The target is a peroxiredoxin family protein from Chitinophaga.

Target sequence: MVVIVFSVDCDHCKHLTTDIIKNIDKFKNKQVLMITPFGPQPMAQYYSDFKIANYPTITMASEPTRQIMYFYNLKEFPGVYFYDKKGNLIEKHFEGGVTAADLLK

Starting nanobody (both chains are numbered sequentially): QVQLQESGGGLVQPGGSLRLSCAASGSTIIFSAMGWYRQAPGKQREQVATILKDGTTDYADSVKGRFTISRDNAKNTVYLQMNSLKPEDTAVYYCNAFHVDRRGRIDESWGQGTQVTVSS

Here is the predicted structure of the unmutated complex.
Amino acid sequence: MVVIVFSVDCDHCKHLTTDIIKNIDKFKNKQVLMITPFGPQPMAQYYSDFKIANYPTITMASEPTRQIMYFYNLKEFPGVYFYDKKGNLIEKHFEGGVTAADLLK
Amino acid sequence: QVQLQESGGGLVQPGGSLRLSCAASGSTIIFSAMGWYRQAPGKQREQVATILKDGTTDYADSVKGRFTISRDNAKNTVYLQMNSLKPEDTAVYYCNAFHVDRRGRIDESWGQGTQVTVSS
């Protein structure tokens, strides 16, 4: 499972979302959870803009108290966090842009 | 170094109105989002309203139709018009400024809070 903490107004976040969608067939066995610290209304706009409803392997949620940012001590969007099958966090650090290939292994 | 200063809080009777203001100083950037959060004693802090630099707004269900958020980007100021106030709106209201630069770096600031008390 991959958790992506993202901003609705972030170029790297939008590029990563587009890249995932272009490669969606490669995610058939990989769940992607996208969480934003913005409210439900900005999230709903992003969800609609990228037509996320068409991609059942992507789940999108809003966490407007921003506890998710603080839990991960996030300094830069997007934050990308990998979990193994046992639910353990396997943190990876990516510099520059993160791509769909980076999420797949 | 961004500093946020709230004003406009106070004591008001049920059904009354208040207008909160929050000015940002120490930066001339237009923040990605500005907003208001509140915390009542013994409760978790909750989002009240947020507004993005493009004008997109979001409100907690409990305040929809009663509160209106607006911003003046030139003054780096956010406002909360609070109408039809209820005792349940009693809380410390915190201003928040949230910025994400082109590289995705996060810069977040909180005000010290202003007390709003709705009581007969």
């Amino acid at each position: 499972m991959v958790v992506i903490v993202f901003s609705v107004d972030c170029d790297h976040c939008k590029h990563l979302t587009t890249d995932i969608i272009k490669n969606i067939d490669k995610f058939k066995n990989k769940q992607v959870l996208m969480i934003t610290p913005f409210g439900p209304q900005p999230m709903a706009q992003y969800y609609s803009d990228f037509k996320i409803a068409n991609y059942p392997t992507i789940t999108m949620a809003s966490e407007p108290t921003r506890q998710i940012m603080y839990f991960y001590n996030l300094k830069e969007f997007p934050g990308v966090y990998f979990y193994d099958k046992k639910g353990n966090l396997i943190e990876k650090h990516f510099e520059g842009g993160v791509t769909a290939a980076d999420l797949l292994k | 170094q961004v500093q946020l200063q709230e004003s406009g809080g106070g004591l008001v009777q049920p059904g009354g109105s208040l207008r909160l203001s929050c000015a940002a100083s120490g930066s001339t950037i237009i923040f990605s989002a500005m907003g208001w959060y509140r915390q009542a004693p013994g409760k978790q802090r909750e989002q009240v309203a947020t507004i993005l630099k493009d004008g997109t707004t979001d409100y907690a269900d409990s305040v929809k139709g009663r509160f209106t958020i607006s911003r003046d980007n030139a003054k780096n100021t956010v406002y909360l018009q609070m109408n039809s106030l209820k005792p349940e709106d009693t809380a410390v209201y915190y201003c928040n400024a949230f910025h994400v630069d082109r590289r995705g770096r996060i810069d977040e600031s909180w005000g010290q809070g202003t007390q709003v008390t709705v009581s007969s």

All structures and binding effects described here are computed, not measured.

The first step mutates binder Asn96 to Thr and Phe98 to Val, both in CDR3, and predicted binding is weaker. Thr96 loses the hydrogen bond to target Arg66. Val98 still meets target Phe38 and Arg66 but falls short of Met69 and Phe77, which the larger ring reaches. The starting design remains the parent.

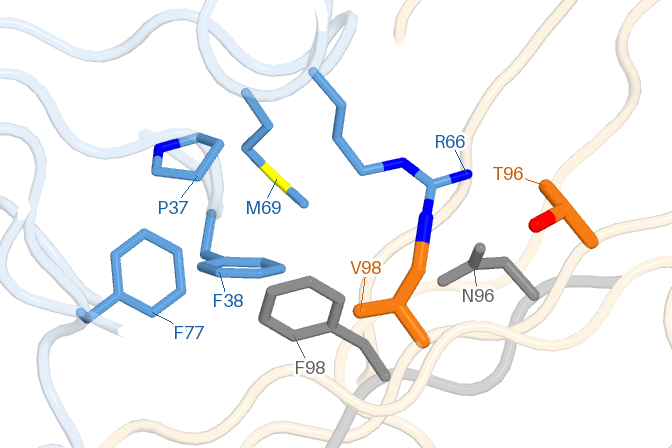
Binder Phe98 to Val and Asn96 to Thr near target Phe38, Arg66, Met69 and Phe77, with old side chains gray, new ones orange and target residues blue. In every panel, a dashed line is a polar contact in that particular model; some don't hold up in repeat predictions, and the text doesn't count them.

Phe98 to Ile with Gly104 to His, also in CDR3, is expected to reduce affinity. His104 adds hydrogen bonds to target Asp11 and His12, but Ile98 misses target Phe77 and binder Ile106 loses target Met69. The lost hydrophobic packing may outweigh the polar gains.

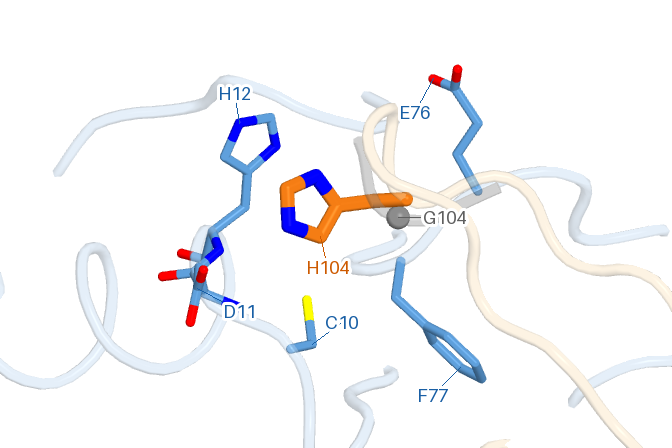
Gly104 to His beside target Cys10, Asp11 and His12.

Mutating CDR3 residues Ile106 to His and Glu108 to Tyr is predicted to destabilize the complex severely, and the variant cannot be placed reliably. In the parent, Ile106 lies against target Met69 and the Leu74 to Phe77 loop, while Glu108 forms a salt bridge with target Arg66. Giving up both an aliphatic anchor and a charge pair may be too costly.

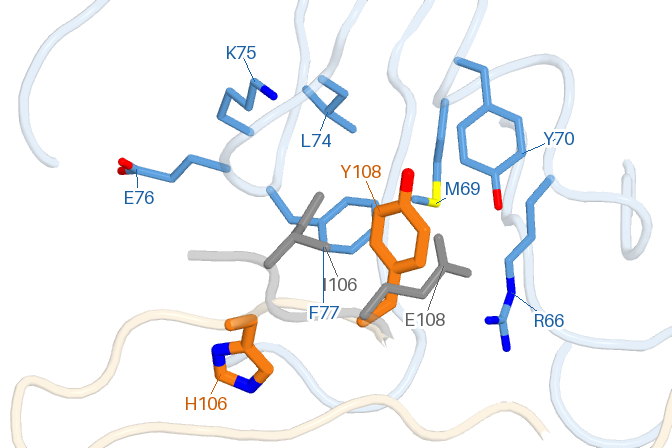
Ile106 to His and Glu108 to Tyr, laid onto the parent's pose near target Arg66, Met69, Tyr70 and Phe77.

With Thr56 to Leu in CDR2 and Gly104 to Met, the nanobody is predicted to bind more tightly. Leu56 rests on target Pro42, which threonine only grazes. Met104 reaches target Cys10 and His12 while keeping the backbone hydrogen bond to Phe77. Either added nonpolar contact could be responsible, and this variant becomes the parent.

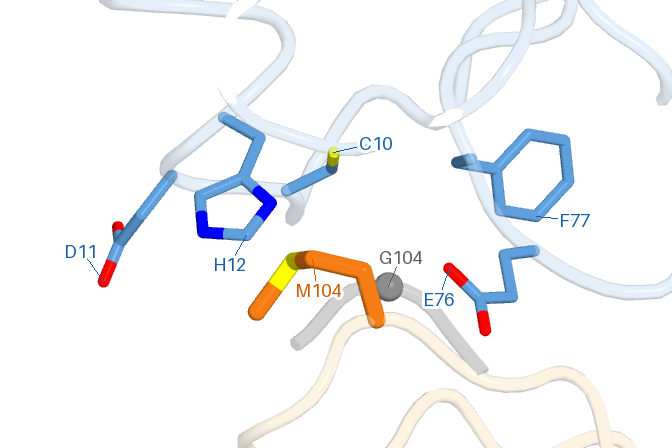
Gly104 to Met beside target Cys10, His12 and Phe77.

Arg105 to Tyr and Ile106 to Tyr, neighbors in CDR3, together give much weaker predicted binding. Tyr105 still touches target Glu76 but lacks a positive charge to complement it. Tyr106 loses Glu76 and trades a hydrogen bond with the target backbone at Lys75 for one at Leu74. The two effects cannot be separated here.

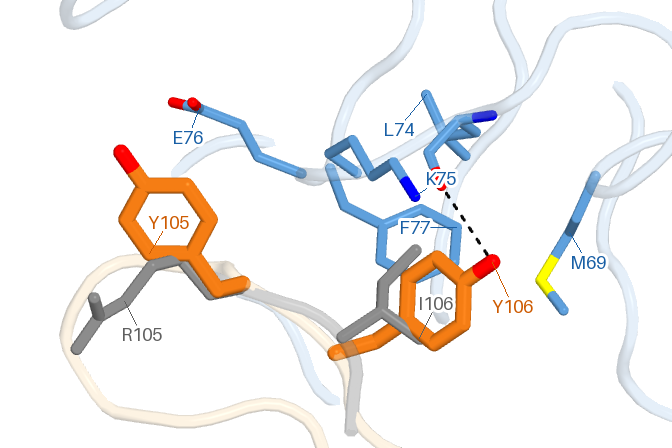
Ile106 to Tyr and Arg105 to Tyr along target Leu74, Lys75, Glu76 and Phe77.

The next step, Leu56 to Phe with Arg105 to Lys, is predicted to be strongly deleterious. Phe56 touches target Gln41 as well as Pro42, and Lys105 keeps both the charge and the contact with target Glu76. These contacts do not explain the drop.

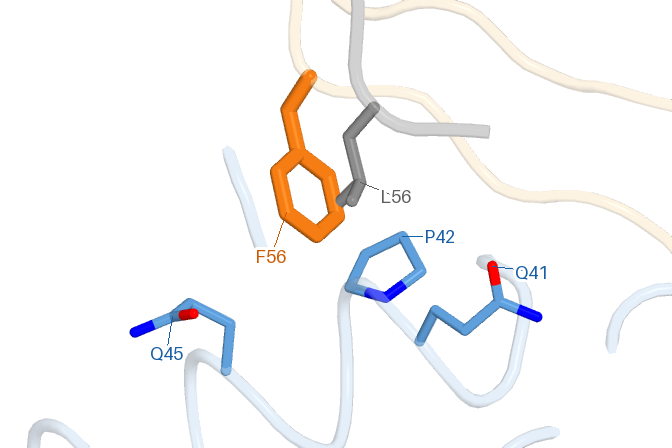
Leu56 to Phe near target Gln41, Pro42 and Gln45.

Ala33 to Gln in CDR1, combined with Asn96 to Tyr, is expected to reduce affinity. Both new side chains hydrogen-bond to target Arg66, but binder Glu108 loses its salt bridge to that arginine. Neutral partners may be a poor exchange for a charged one.

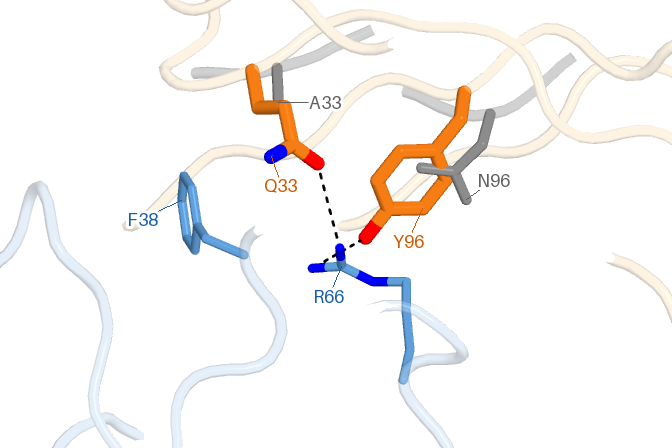
Ala33 to Gln and Asn96 to Tyr near target Phe38 and Arg66.

Mutating Leu52 to Tyr in CDR2 and returning Met104 to Gly is predicted to stabilize the complex. Tyr52 keeps leucine's contacts with target Phe38 and Pro42 and adds a hydrogen bond to the backbone of Gly39. Gly104 gives up target Cys10 and His12 but still bonds to the Phe77 backbone, so methionine appears dispensable. Both mutations enter the parent.

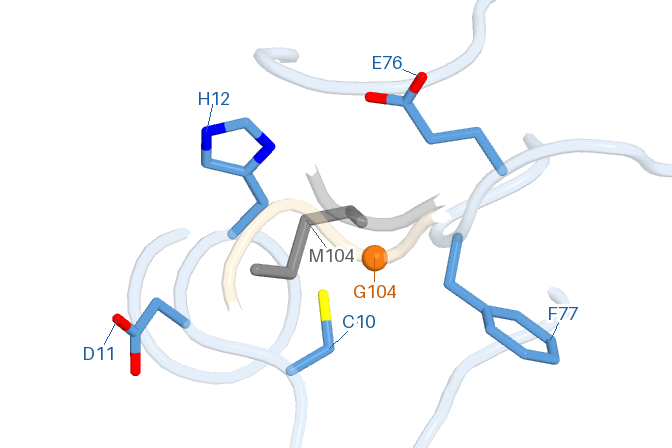
Met104 to Gly beside target Cys10, His12 and Phe77.

Predicted binding is far weaker for Asp58 to Trp in CDR2 with Gly104 to Arg, and no dependable pose emerges. The parent's Asp58 fits against target Gly39, Pro40 and Gln41 and hydrogen-bonds to the Gln41 backbone. A bulky indole may not fit there, although Arg104 could also contribute.

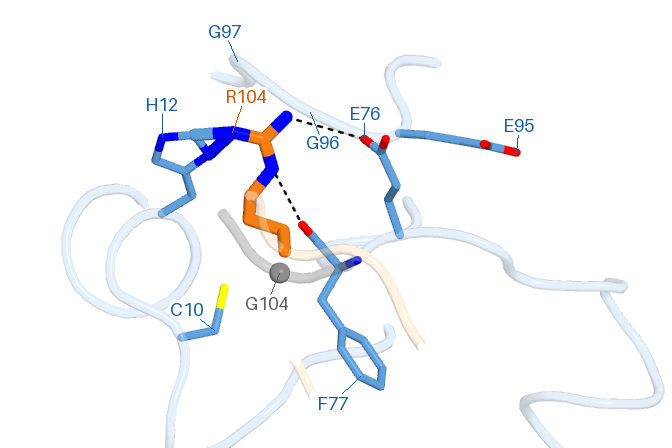
Gly104 to Arg near target Cys10, His12, Glu76 and Phe77.

Val100 to Thr with Ile106 to Tyr, both in CDR3, is expected to enhance affinity, and the variant becomes the parent. Threonine, similar in shape to valine, keeps the contacts with target Ser7, Phe38 and Phe77 and adds a hydrogen bond to Ser7. Binder Ser32 gains one to target Asp9. Tyr106 makes the same contacts as when paired with Tyr105, suggesting that the earlier loss involved replacing Arg105, though the rest of the binder also differs.

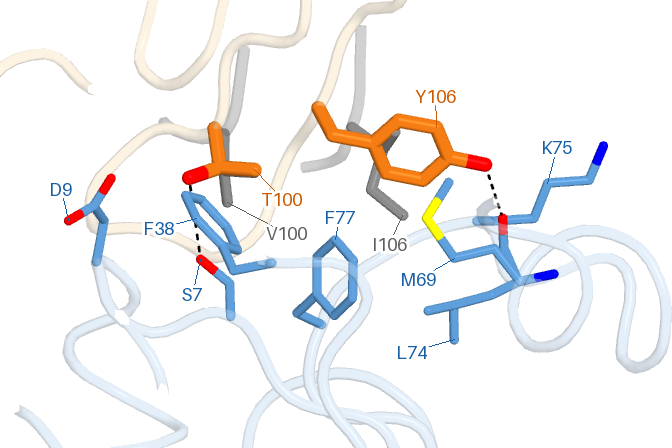
Val100 to Thr and Ile106 to Tyr near target Ser7, Phe38, Met69, Leu74 and Phe77.

The variant carrying Tyr52 to Arg and Phe98 to Leu is predicted to bind much more weakly. Arg52 forms a salt bridge with target Asp9 but drops the bond to Gly39. Leu98 loses target Pro37, Met69 and Phe77, and the hydrogen bonds from binder Ser32 and Thr100 disappear. The new charge pair apparently cannot compensate.

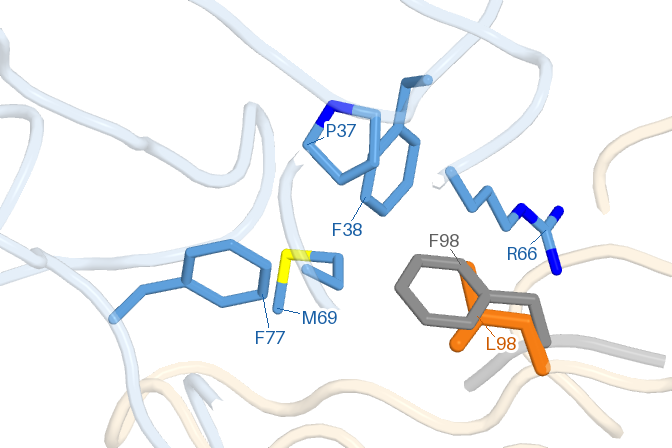
Phe98 to Leu among target Pro37, Phe38, Arg66, Met69 and Phe77.

Phe98 to Trp with Arg103 to Asn in CDR3 is expected to reduce affinity sharply. Residue 103 hardly engages the target in either form. Trp98, despite its size, loses target Met69 and Phe77, and binder Tyr106 shifts from target Leu74 toward Arg66. Shape seems to matter here, beyond aromatic character.

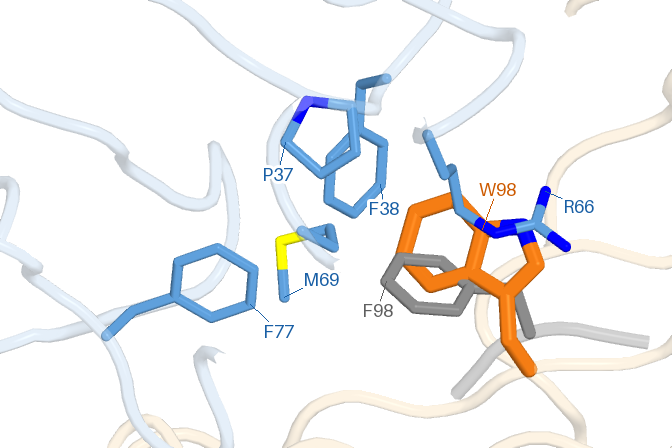
Phe98 to Trp among target Pro37, Phe38, Arg66, Met69 and Phe77.

Leu56 to Trp and Tyr106 to Glu are together predicted to be highly deleterious. Glu106 gains a salt bridge with target Lys75 but loses Leu74 and puts a charge near hydrophobic Met69 and Phe77. Trp56 adds contact with target Pro42, while binder Asp58 loses its bond to the Gln41 backbone. Either disturbance could account for the result.

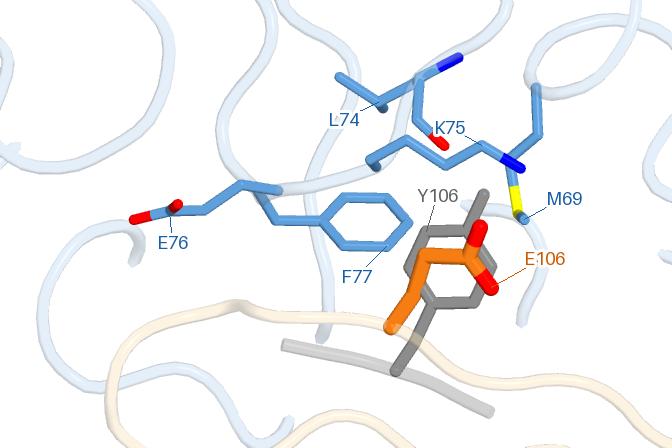
Tyr106 to Glu near target Met69, Leu74, Lys75 and Phe77.

For Ser32 to Arg in CDR1 with Tyr52 to Phe, predicted binding falls steeply. Arg32 replaces a hydrogen bond to target Asp9 with a salt bridge. Phe52, lacking the hydroxyl, loses the Gly39 hydrogen bond and moves from target Pro42 to Pro64. Binder Asp58 also leaves target Gln41, suggesting that this side of the interface slips.

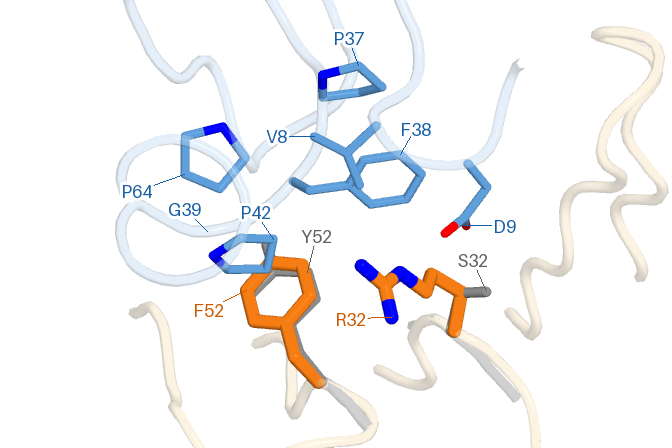
Tyr52 to Phe and Ser32 to Arg, with the parent laid onto the new pose near target Asp9, Phe38, Gly39 and Pro64.

Mutating Phe98 to Pro and Tyr106 to Ser is predicted to destabilize the complex greatly, leaving the pose uncertain. The step removes both rings that cover target Met69 and Phe77, and proline may also distort the CDR3 backbone.

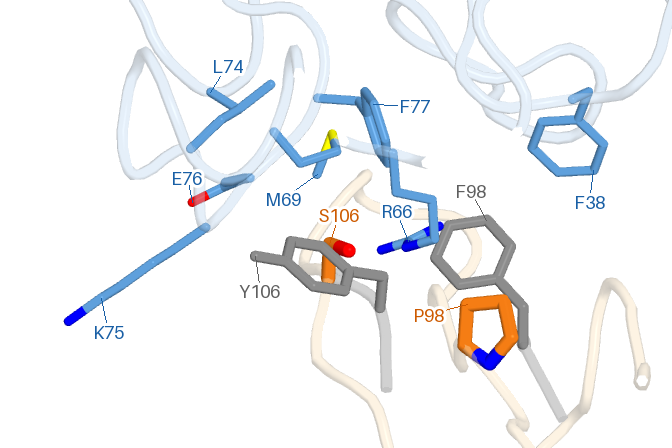
Tyr106 to Ser and Phe98 to Pro near target Phe38, Met69, Leu74 and Phe77.

Phe98 to Trp, now with Arg103 to Lys, gives far weaker predicted binding. Lys103 preserves the charge and stays at the fringe of the interface, while Trp98 again misses target Met69 and Phe77. The similar result with Asn or Lys at 103 points to tryptophan as the likely cause.

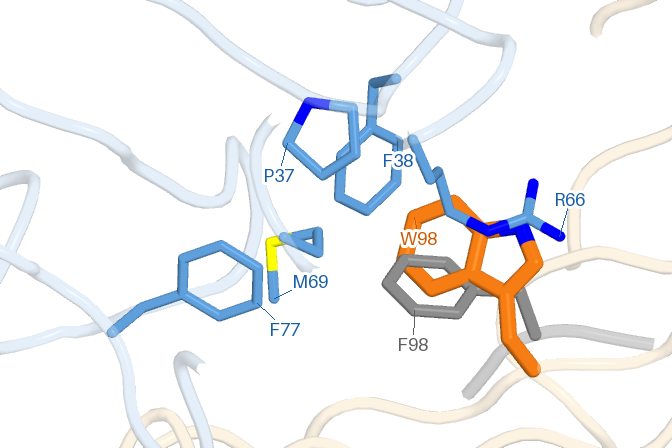
Phe98 to Trp near target Phe38, Arg66, Met69 and Phe77.

Gly104 to Tyr with Glu108 to Trp is expected to lower affinity greatly. Tyr104 loses the backbone bond to target Phe77 and only brushes Glu76. Trp108 reaches target Met69 but forfeits the Arg66 salt bridge and the Tyr70 hydrogen bond. Bulk seems a poor substitute for these polar links.

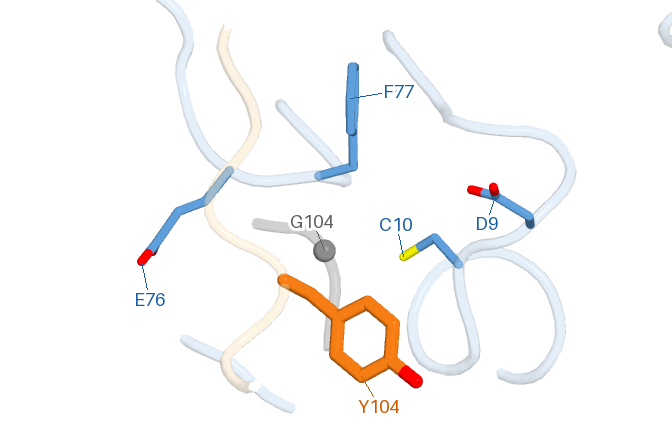
Gly104 to Tyr near target Cys10, Glu76 and Phe77.

With Asp101 to Asn in CDR3 and Glu108 to Ala, the nanobody is predicted to bind more weakly. Residue 101 only skims target Asp9 and Cys10 before and after. Ala108 has no stable contact with the target, so losing the bonds to Arg66 and Tyr70 is the likelier explanation.

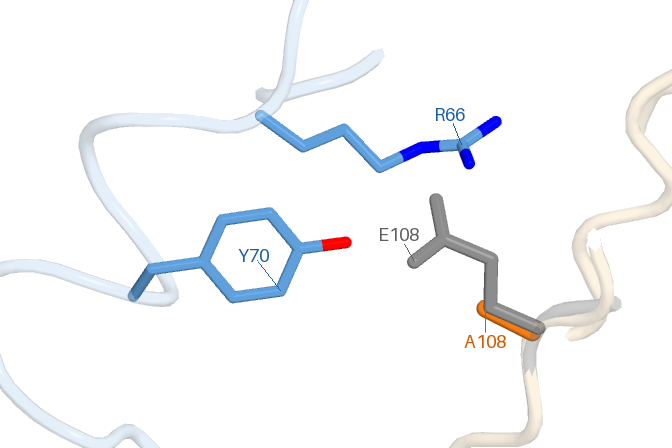
Glu108 to Ala near target Arg66 and Tyr70.

Tyr52 to Leu with Phe98 to Leu is predicted to be strongly deleterious. Leu52 still touches target Phe38 and Pro42 but no longer bonds to Gly39. Leu98 again loses target Pro37, Met69 and Phe77, probably leaving that hydrophobic patch underfilled.

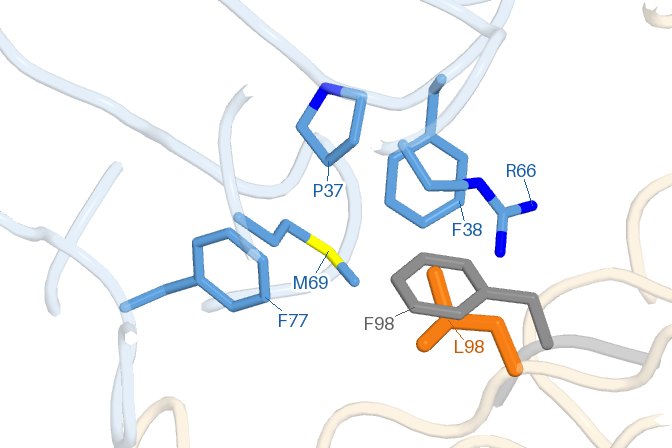
Phe98 to Leu near target Pro37, Phe38, Met69 and Phe77.

The best design carries Leu52 to Tyr, Thr56 to Leu, Val100 to Thr and Ile106 to Tyr. It is predicted to bind much more tightly than the starting nanobody, and its interface is modelled with confidence.

Final sequence: QVQLQESGGGLVQPGGSLRLSCAASGSTIIFSAMGWYRQAPGKQREQVATIYKDGLTDYADSVKGRFTISRDNAKNTVYLQMNSLKPEDTAVYYCNAFHTDRRGRYDESWGQGTQVTVSS

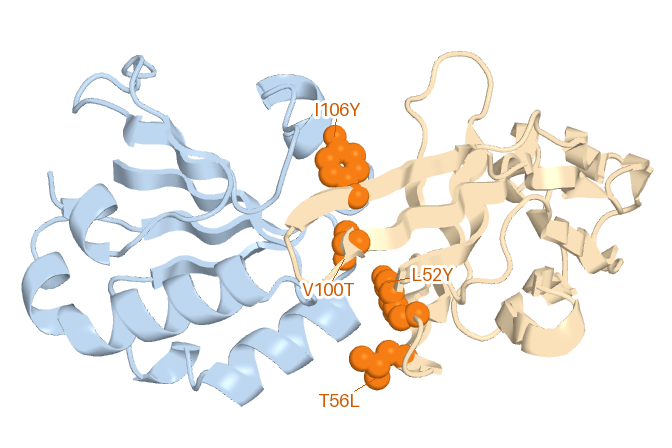
The final complex, with the target pale blue, the binder pale orange and side chains that differ from the start as orange spheres.

Because mutations come in pairs, preferences at single positions are inferences. The predictions favor a binder that covers target Phe38, Met69 and Phe77, with Phe at 98 and a large hydrophobic or aromatic residue, here Tyr, at 106. They favor Glu108 and Asn96 as partners for target Arg66, and a small hydroxyl-bearing Thr100 beside target Ser7. Along target Phe38 to Pro42, the preferred CDR2 combines Tyr52 and Asp58, which hydrogen-bond to the target backbone, with a mid-sized Leu56. Position 104 needs only Gly to bond with the target Phe77 backbone, though Met is tolerated, and Arg105 is best kept beside target Glu76.

The predictions argue against replacing Phe98 with anything smaller or larger, removing the charge at 108, or placing bulky aromatics at 56 or 58. They also disfavor new salt bridges to target Asp9 or Lys75 that come at the expense of existing packing and hydrogen bonds.